# Antibody variants against a Bacillota NADH dehydrogenase

The target, NADH dehydrogenase from Bacillota (possibly a single domain): MKVSICIGSSCHLKGAKQIVEQLQSLVVGHNLKDQIELGGSFCMKNCVNGVSVTVDDKLFSVTPENAKSFFETEILKRIKDQES

The starting Fv, with heavy (HC) and light (LC) chains each numbered sequentially: VH: EVQLLESGGGLVQPGGSLRLSCAASGFTIYDYVMSWVRQAPGKGLEWVSSIIDDGGSTYYADSVKGRFTISRDNSKNTLYLQMNSLRAEDTAVYYCARFNDSDDDDDDDGDVWGQGTTVTVSS VL: QAVLTQPASLSASPGASASLTCTLRSGSHDFIYIYYWYQQKPGSPPQYLLRYLSDSQKQQGSGVPSRFSGSKDASANAGILLISGLQSEDEADYYCMITGEGDDVFGGGTKLTVL

A model of the two together, with the target as the first chain:
């Protein structure tokens, strides 16, 4: 699973660092380092409501406040479904 | 064709105020991160403030928070920096910059900088 | 707070290569950064050269010669601007910038002299 977080000029100011740090901590806490490739990207446009994040090319808008909920619904649940 | 032109610099006493303007042409400032970056005489570049493309959220360096206000007028395609309570350490050339780090290469200009306007804060 | 450190000066001969480093000094060692590079000649504004995140995510500025390239040295936590085939017009100040630390952060600049 490839997760890319926009760290460009707009998203950087909106709290991309906080989102990266939360997602890194969650990946470690769930022992998912071998299953999730977490990386940065240039700006993807469409950052109106937050920081642009892609999960296997699907685009989401994420904030520091909802990063944990986002991980649980769009990353963790998908990995557990694939493990079955 | 993409251009940024700063104005409004000058000589001002400590505690004074100035308003810098940046007229943009060849693009719409609302669609981009617009920033002020300053350079003190003989020194490097220092980010001052940005207004971003999410409807206009604003951000400031700690050195200017509470004293400077970034704004824009979309009808005039113009960026502003209102500078209040000026100090000697605010003496610099102030550049207006458009940052564009999109993955889309249709915009070949990349980041664009104006020519700068000089602010001197002196007794 | 993030601090970008650049050597104050560097000299190299025409036709040689110059490797300009931009070392990030902070508490966030594994953080993901885009390194932006700018050239500034005396009396002129900075001009964008290129940006580098990885070999697959990089962009050369329009009109910037291919002898300018970006890379990273992960062991040194640094961005690198390589200028090969140095020409006299490459004599300038060079600034790096990063995003990803909450603020835009510039390095102190390197004065490149071509002798």
């Amino acid at each position: 699973m490839k997760v890319s977080i926009c760290i460009g000029s707009s998203c950087h100011l909106k709290g991309a660092k906080q989102i990266v740090e939360q997602l890194q901590s969650l990946v470690v806490g769930h022992n998912l380092k071998d299953q999730i490739e977490l990386g940065g990207s240039f700006c993807m446009k469409n950052c109106v409501n937050g920081v642009s994040v892609t999960v296997d090319d699907k685009l989401f808008s994420v904030t520091p406040e909802n990063a944990k909920s986002f991980f649980e619904t769009e990353i963790l649940k998908r990995i557990k479904d694939q493990e079955s | 064709e993409v251009q940024l032109l700063e104005s409004g610099g000058g000589l001002v006493q400590p505690g004074g105020s100035l308003r810098l303007s940046c007229a943009a042409s060849g693009f719409t400032i609302y669609d981009y991160v617009m920033s002020w970056v300053r350079q003190a005489p003989g020194k490097g570049l220092e980010w001052v403030s940005s207004i971003i493309d999410d409807g206009g959220s604003t951000y400031y360096a700690d050195s200017v928070k509470g004293r400077f206000t970034i704004s824009r007028d979309n009808s005039k395609n113009t960026l502003y920096l209102q500078m209040n309570s000026l100090r000697a350490e605010d003496t610099a050339v102030y550049y207006c910059a458009r940052f564009n780090d999109s993955d889309d290469d249709d915009d070949d200009d990349g980041d664009v900088w104006g020519q700068g306007t000089t602010v001197t804060v002196s007794s | 707070q993030a601090v970008l450190t650049q050597p104050a000066s560097l000299s190299a001969s025409p036709g040689a290569s110059a490797s300009l480093t931009c070392t990030l000094r902070s508490g966030s060692h594994d953080f993901i950064y885009i390194y932006y590079w700018y050239q500034q000649k005396p009396g002129s504004p900075p001009q964008y050269l290129l940006r580098y995140l990885s070999d697959s995510q990089k962009q050369q500025g329009s009109g910037v010669p291919s002898r300018f390239s970006g890379s990273k040295d992960a062991s040194a936590n640094a961005g690198i601007l390589l200028i090969s085939g140095l020409q006299s017009e490459d004599e300038a100040d060079y600034y790096c910038m990063i995003t990803g630390e909450g603020d835009d952060v510039f390095g102190g600049g390197t004065k490149l002299t071509v002798l």

All structures and binding effects here, however believable, are computed rather than measured.

## 1. LC L53F and LC D104L

LC Leu53 in CDR-L2 rests on target Gly40, Ser41 and Phe42, while LC Asp104 in CDR-L3 hydrogen-bonds to target His12. Swapping both reduces predicted binding, so the starting design remains the parent.

The phenylalanine lies against target Ile7 and Gly40, and the new leucine finds no lasting partner. Losing the bond to histidine is a plausible cost, though either swap could be responsible.

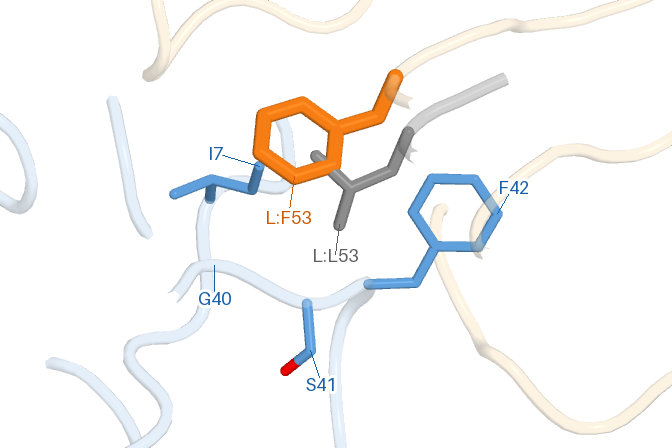
LC L53F near target Ile7, Gly40 and Phe42, with the old side chain gray, the new one orange and target residues blue. Throughout, dashed lines are the polar contacts of just the one model drawn; the discussion ignores those that don't recur across predictions.

## 2. HC D101I and LC I32Q

HC Asp101 in CDR-H3 touches target Gly8 and hydrogen-bonds to the backbone of Ser9 and Cys43. LC Ile32 in CDR-L1 leans on target Ile7. Predicted affinity falls with this pair.

HC Ile101 contacts only target Ser10, and LC Gln32 just grazes target Ile7 and Gly40. Both sites probably suffer, since a polar contact turns greasy and a greasy one turns polar.

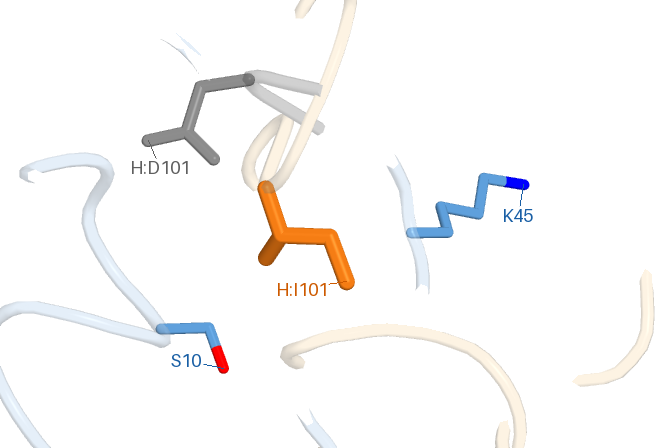
HC D101I near target Ser10 and Lys45, with the old binder overlaid on the new pose.

## 3. HC D101S and LC G100Y

This mutant shortens HC Asp101, the partner of target Gly8, Ser9 and Cys43. It also adds a ring at LC Gly100 in CDR-L3, whose backbone bonds to target His12. Predicted binding is reduced.

The serine only brushes target Ser9 and Ser10, and the tyrosine bonds to target Lys17 instead of His12. Serine may be too short to replace aspartate, but its effect isn't isolated.

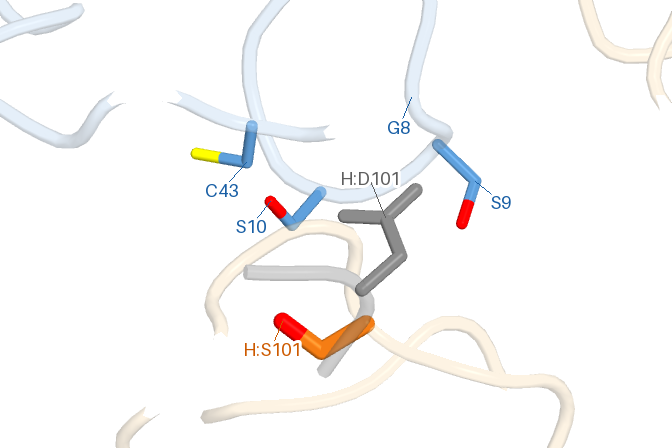
HC D101S with target Gly8, Ser9, Ser10 and Cys43.

## 4. LC Q57R and LC G102Y

LC Gln57 in CDR-L2 lies against target Phe42, and LC Gly102 in CDR-L3 makes a backbone hydrogen bond to target His12. Predicted affinity rises, and this mutant becomes the parent.

The arginine contacts target Ser41. The tyrosine covers target Leu13, Gly15 and Gln18, hydrogen-bonding to the last. Salt bridges also form from HC Asp53 to target Lys14 and from HC Asp107 to target Lys45. Extra surface buried by the ring may help, although the credit belongs to the pair.

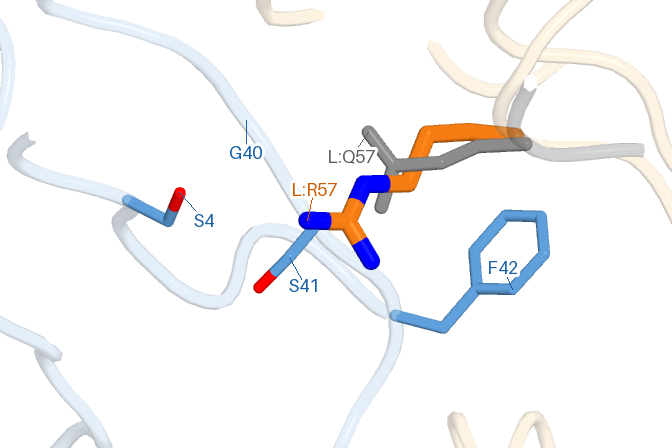
LC Q57R beside target Ser4, Gly40, Ser41 and Phe42.

## 5. LC I34N

LC Ile34 in CDR-L1 touches two hydrophobic target residues, Ile7 and Phe42. With asparagine there, predicted affinity falls sharply.

The new side chain keeps target Phe42 but loses Ile7. An amide of similar size is probably a poor substitute because it gives up water without finding polar partners on this patch.

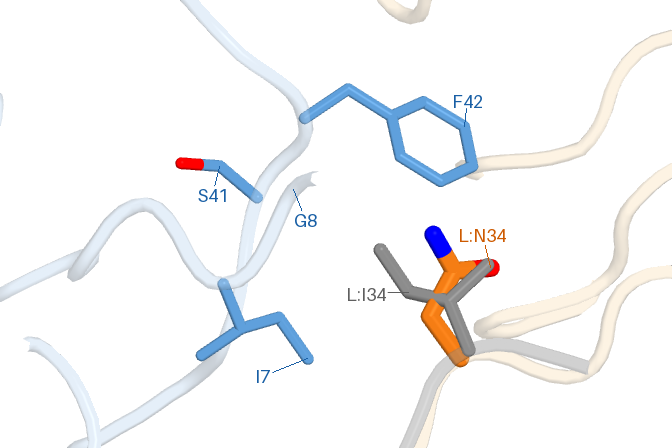
LC I34N among target Ile7, Gly8, Ser41 and Phe42.

## 6. LC I34L

Here LC Ile34, against target Ile7 and Phe42, becomes its isomer leucine. The result is reduced predicted binding, a smaller loss than with asparagine.

Leucine keeps both contacts, while LC Glu101 loses a hydrogen bond to target Gln18. Hydrophobicity seems to be only part of the requirement, and isoleucine's branching may fit the space better.

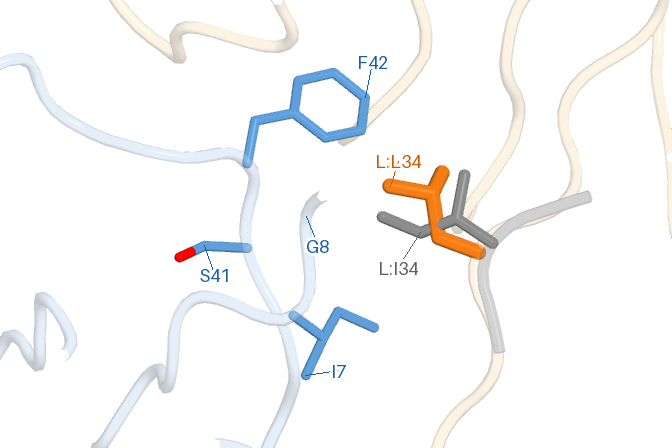
LC I34L among target Ile7, Gly8, Ser41 and Phe42.

## 7. LC F31S

The ring of LC Phe31 in CDR-L1 sits on target Val20, Gln24 and Gly39. Cutting it back to serine leaves predicted binding essentially unchanged, and the parent is kept.

Serine makes no persistent target contact. Either the ring contributes little, or new contacts compensate: HC Asp53 with target Ser10, and LC Glu101 with target Lys17.

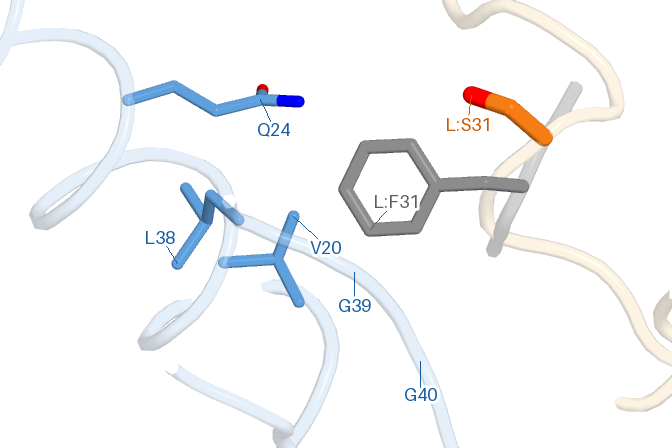
LC F31S with target Val20, Gln24 and Gly39.

## 8. LC R51M and LC R57Y

Framework residue LC Arg51 lies against target Phe42, and LC Arg57 against target Ser41. Replacing both greatly reduces predicted binding.

Both new residues touch target Phe42, and tyrosine keeps Ser41. However, HC CDR-H3 loses hydrogen bonds to the target backbone at Ser9 and Cys43, plus its salt bridge to Lys45, while gaining other contacts at Ser9 and Ser10. The arginines' charge may help position this very acidic loop.

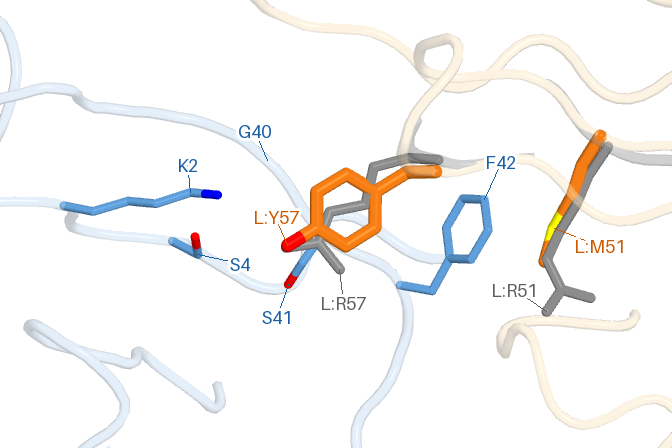
LC R57Y and LC R51M near target Ser4, Ser41 and Phe42.

## 9. LC I34D and LC L53F

LC Ile34 contacts target Ile7 and Phe42, and LC Leu53 now contacts target Ile7, Gly40 and Ser41. Predicted affinity falls steeply for the double swap.

The complex can't be modelled reliably, so its contacts are unknown. A charge on the hydrophobic patch is a likely problem, given the asparagine result, though the phenylalanine may contribute.

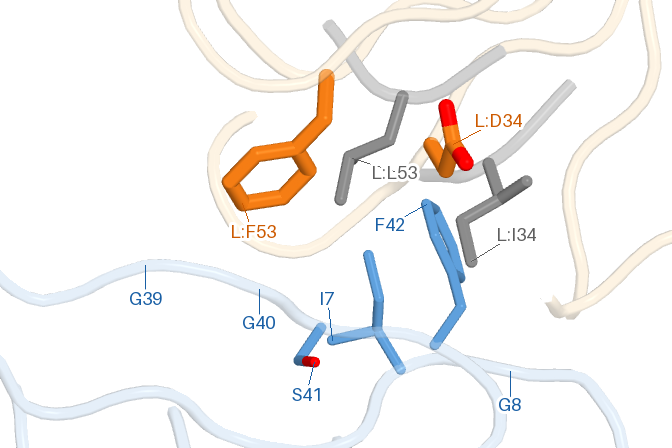
LC L53F and LC I34D with target Ile7, Gly40, Ser41 and Phe42.

## 10. LC D104K

This swap reverses the charge of LC Asp104, which hydrogen-bonds to target His12. Predicted binding is strongly reduced.

Lysine bonds to target Ser9 instead, and nearby LC Thr99 trades its bonds to target Ile7 and Lys17 for Ser9 and His12. The histidine probably prefers a short hydrogen-bond acceptor here, which would also fit the leucine result in mutant 1.

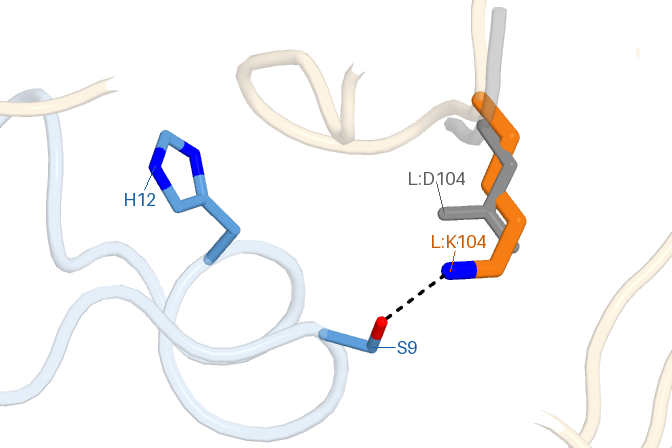
LC D104K beside target Ser9 and His12.

## 11. LC F31W

LC Phe31, on target Val20, Gln24 and Gly39, gets a larger ring. Predicted affinity stays about level, so the swap isn't carried forward.

Tryptophan adds target Leu38 and Gly40, while a salt bridge to target Lys45 and a bond to Ile7 disappear elsewhere. With serine also tolerated, size seems to matter little here.

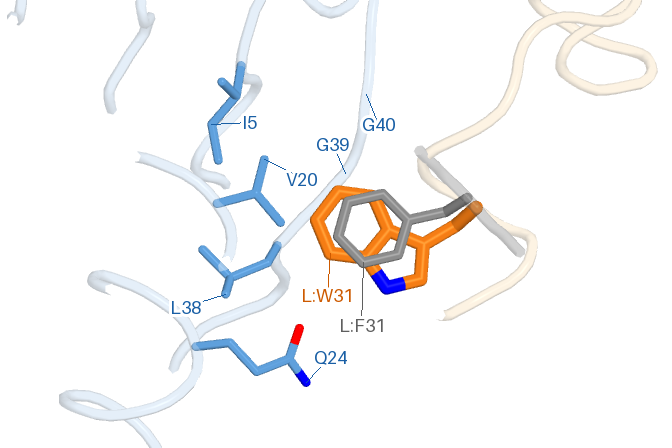
LC F31W against target Val20, Gln24, Leu38, Gly39 and Gly40.

## 12. LC F31M and LC R51F

The swaps replace LC Phe31, by target Val20, Gln24 and Gly39, and LC Arg51, on target Phe42. A large fall in predicted affinity follows.

Methionine has no stable partner, and the new phenylalanine keeps target Phe42. As in mutant 8, HC CDR-H3 loses bonds to the backbone of target Ser9 and Cys43. Since LC position 31 tolerates other swaps, the missing arginine is the likelier cause.

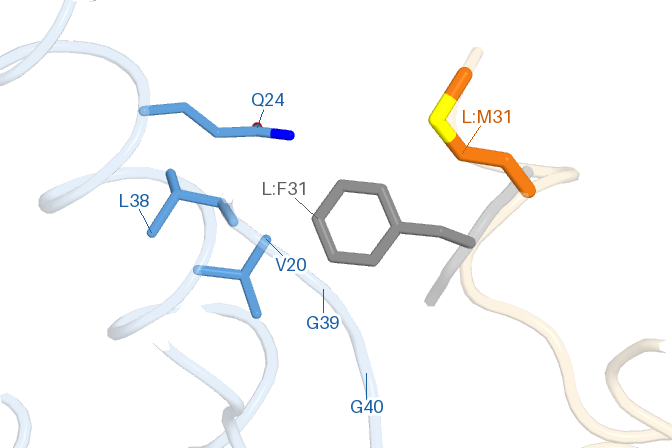
LC F31M with target Val20, Gln24 and Gly39.

## 13. HC D54R

HC Asp54 in CDR-H2 makes only glancing contact with target Val48. Arginine improves predicted binding and joins the parent.

It has no consistent target contact itself. HC Val33 gains target Leu13, and HC Asp53 exchanges its salt bridge with target Lys14 for a hydrogen bond to Ser10. These shifts don't clearly explain the gain.

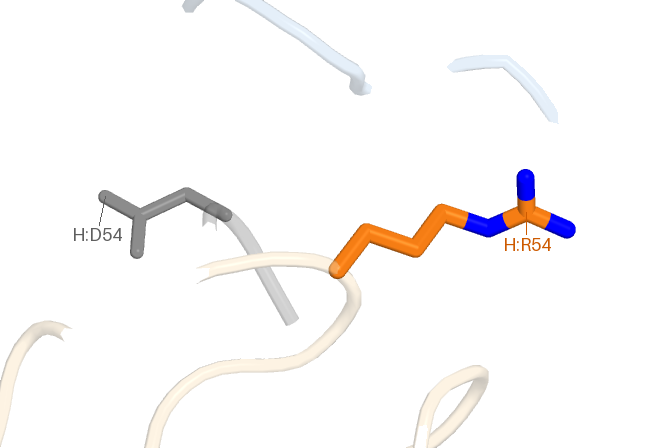
HC D54R, with the old binder overlaid on the new pose and no target residue close enough to draw.

## 14. HC D101Y and LC I34L

HC Asp101 engages target Gly8, Ser9 and Cys43, while LC Ile34 meets target Ile7 and Phe42. Predicted binding is much reduced when both change.

No trustworthy pose emerges. The leucine was already unfavorable alone in an earlier parent, and a bulky ring replacing the compact aspartate plausibly adds to the cost.

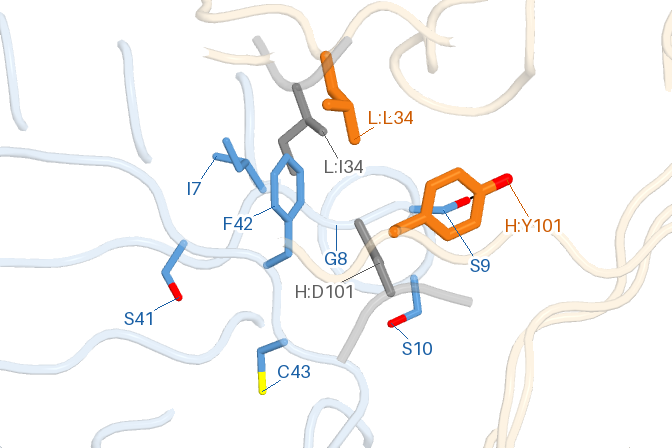
HC D101Y and LC I34L with target Ile7, Ser9, Phe42 and Cys43.

## 15. LC Y36N and LC T99N

LC Tyr36 in CDR-L1 skims target Gly8 and Ser9, and LC Thr99 in CDR-L3 rests on target His12. With asparagine at both, predicted affinity rises, giving a new parent.

LC Asn36 makes no lasting contact. LC Asn99 keeps target His12 and adds a backbone bond to Lys17. The backbone of HC Phe99 bonds to target Ser9, and HC Asp53 regains target Lys14, although two backbone-to-backbone bonds with target Cys43 go. Removing the ring may let the loops settle differently, but neither swap is tested alone.

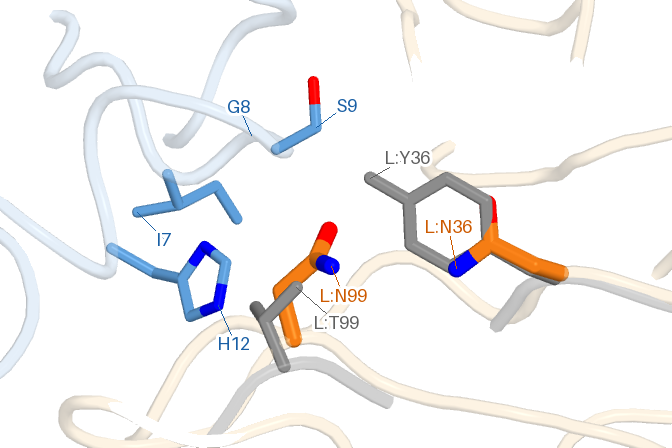
LC T99N and LC Y36N near target Ile7, Gly8, Ser9 and His12.

## 16. LC D103F and LC D104Q

LC Asp103 and LC Asp104 both hydrogen-bond to target His12, the former through its backbone. This mutant's predicted affinity falls far below the parent's.

Neither bond survives. The phenylalanine scarcely reaches target Leu13, and the glutamine only brushes target Ser9. This supports a need for aspartate at LC position 104, though the added ring could also disturb the loop.

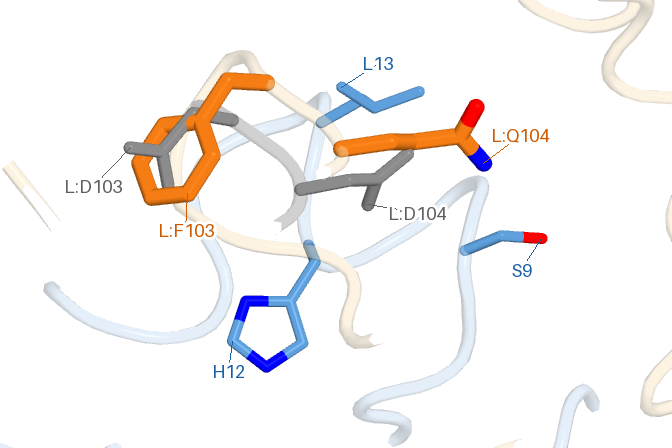
LC D103F and LC D104Q with target Ser9, His12 and Leu13.

## 17. HC D101I and LC G100Y

HC Asp101 now touches target Gly8, Phe42 and Cys43, with hydrogen bonds to Ser9 and Cys43. LC Gly100 lightly contacts target His12 and Lys17. Together the swaps reduce predicted binding severely.

Isoleucine stays in contact and makes backbone bonds, but its side chain can't hydrogen-bond. Tyrosine lies on target Lys17, and HC Asp53 loses its salt bridge to target Lys14. The missing carboxylate is a reasonable suspect, though the tyrosine also features in the loss for mutant 3.

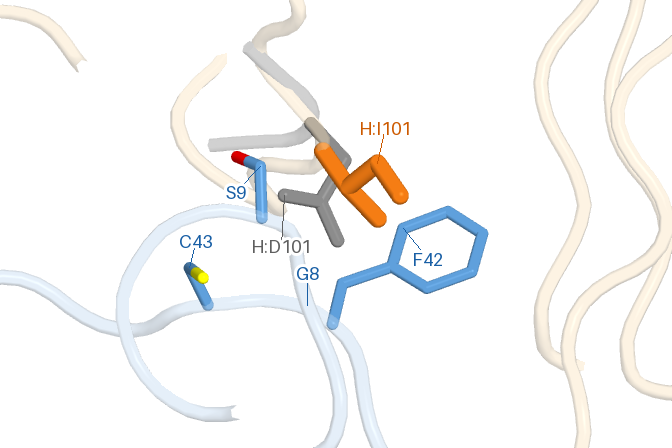
HC D101I among target Gly8, Ser9, Phe42 and Cys43.

## What this target wants

Mutant 15 is the best overall, with predicted binding greatly improved over the start. It carries HC D54R and LC Y36N, Q57R, T99N and G102Y.

Its sequence: VH: EVQLLESGGGLVQPGGSLRLSCAASGFTIYDYVMSWVRQAPGKGLEWVSSIIDRGGSTYYADSVKGRFTISRDNSKNTLYLQMNSLRAEDTAVYYCARFNDSDDDDDDDGDVWGQGTTVTVSS VL: QAVLTQPASLSASPGASASLTCTLRSGSHDFIYIYNWYQQKPGSPPQYLLRYLSDSRKQQGSGVPSRFSGSKDASANAGILLISGLQSEDEADYYCMINGEYDDVFGGGTKLTVL

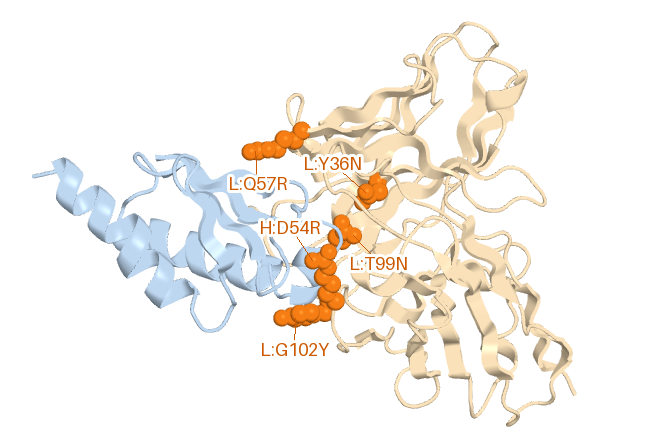
The final complex, with the target pale blue, the binder pale orange and side chains that differ from the start as orange spheres.

The predictions most clearly favor a hydrophobic, beta-branched LC Ile34 against target Ile7 and Phe42, and a short, acidic LC Asp104 at target His12. Single swaps support both. Paired swaps suggest keeping HC Asp101 for hydrogen bonds to target Ser9 and Cys43, and positively charged LC Arg51 beside target Phe42.

They also favor LC Arg57 along target Gly40 to Phe42 together with aromatic LC Tyr102 over target Leu13 and Gly15, and the small polar pair LC Asn36 and LC Asn99. HC Arg54 is preferred to aspartate despite lacking a direct partner, while LC position 31 accepts small or large side chains.

For predicted affinity, avoid polar residues on the target's Ile7 and Phe42 patch at LC position 34, where even leucine costs something, and avoid a positive charge at LC position 104. Treat any replacement of HC Asp101 or LC Arg51 as risky, even when the new side chain still packs against the target.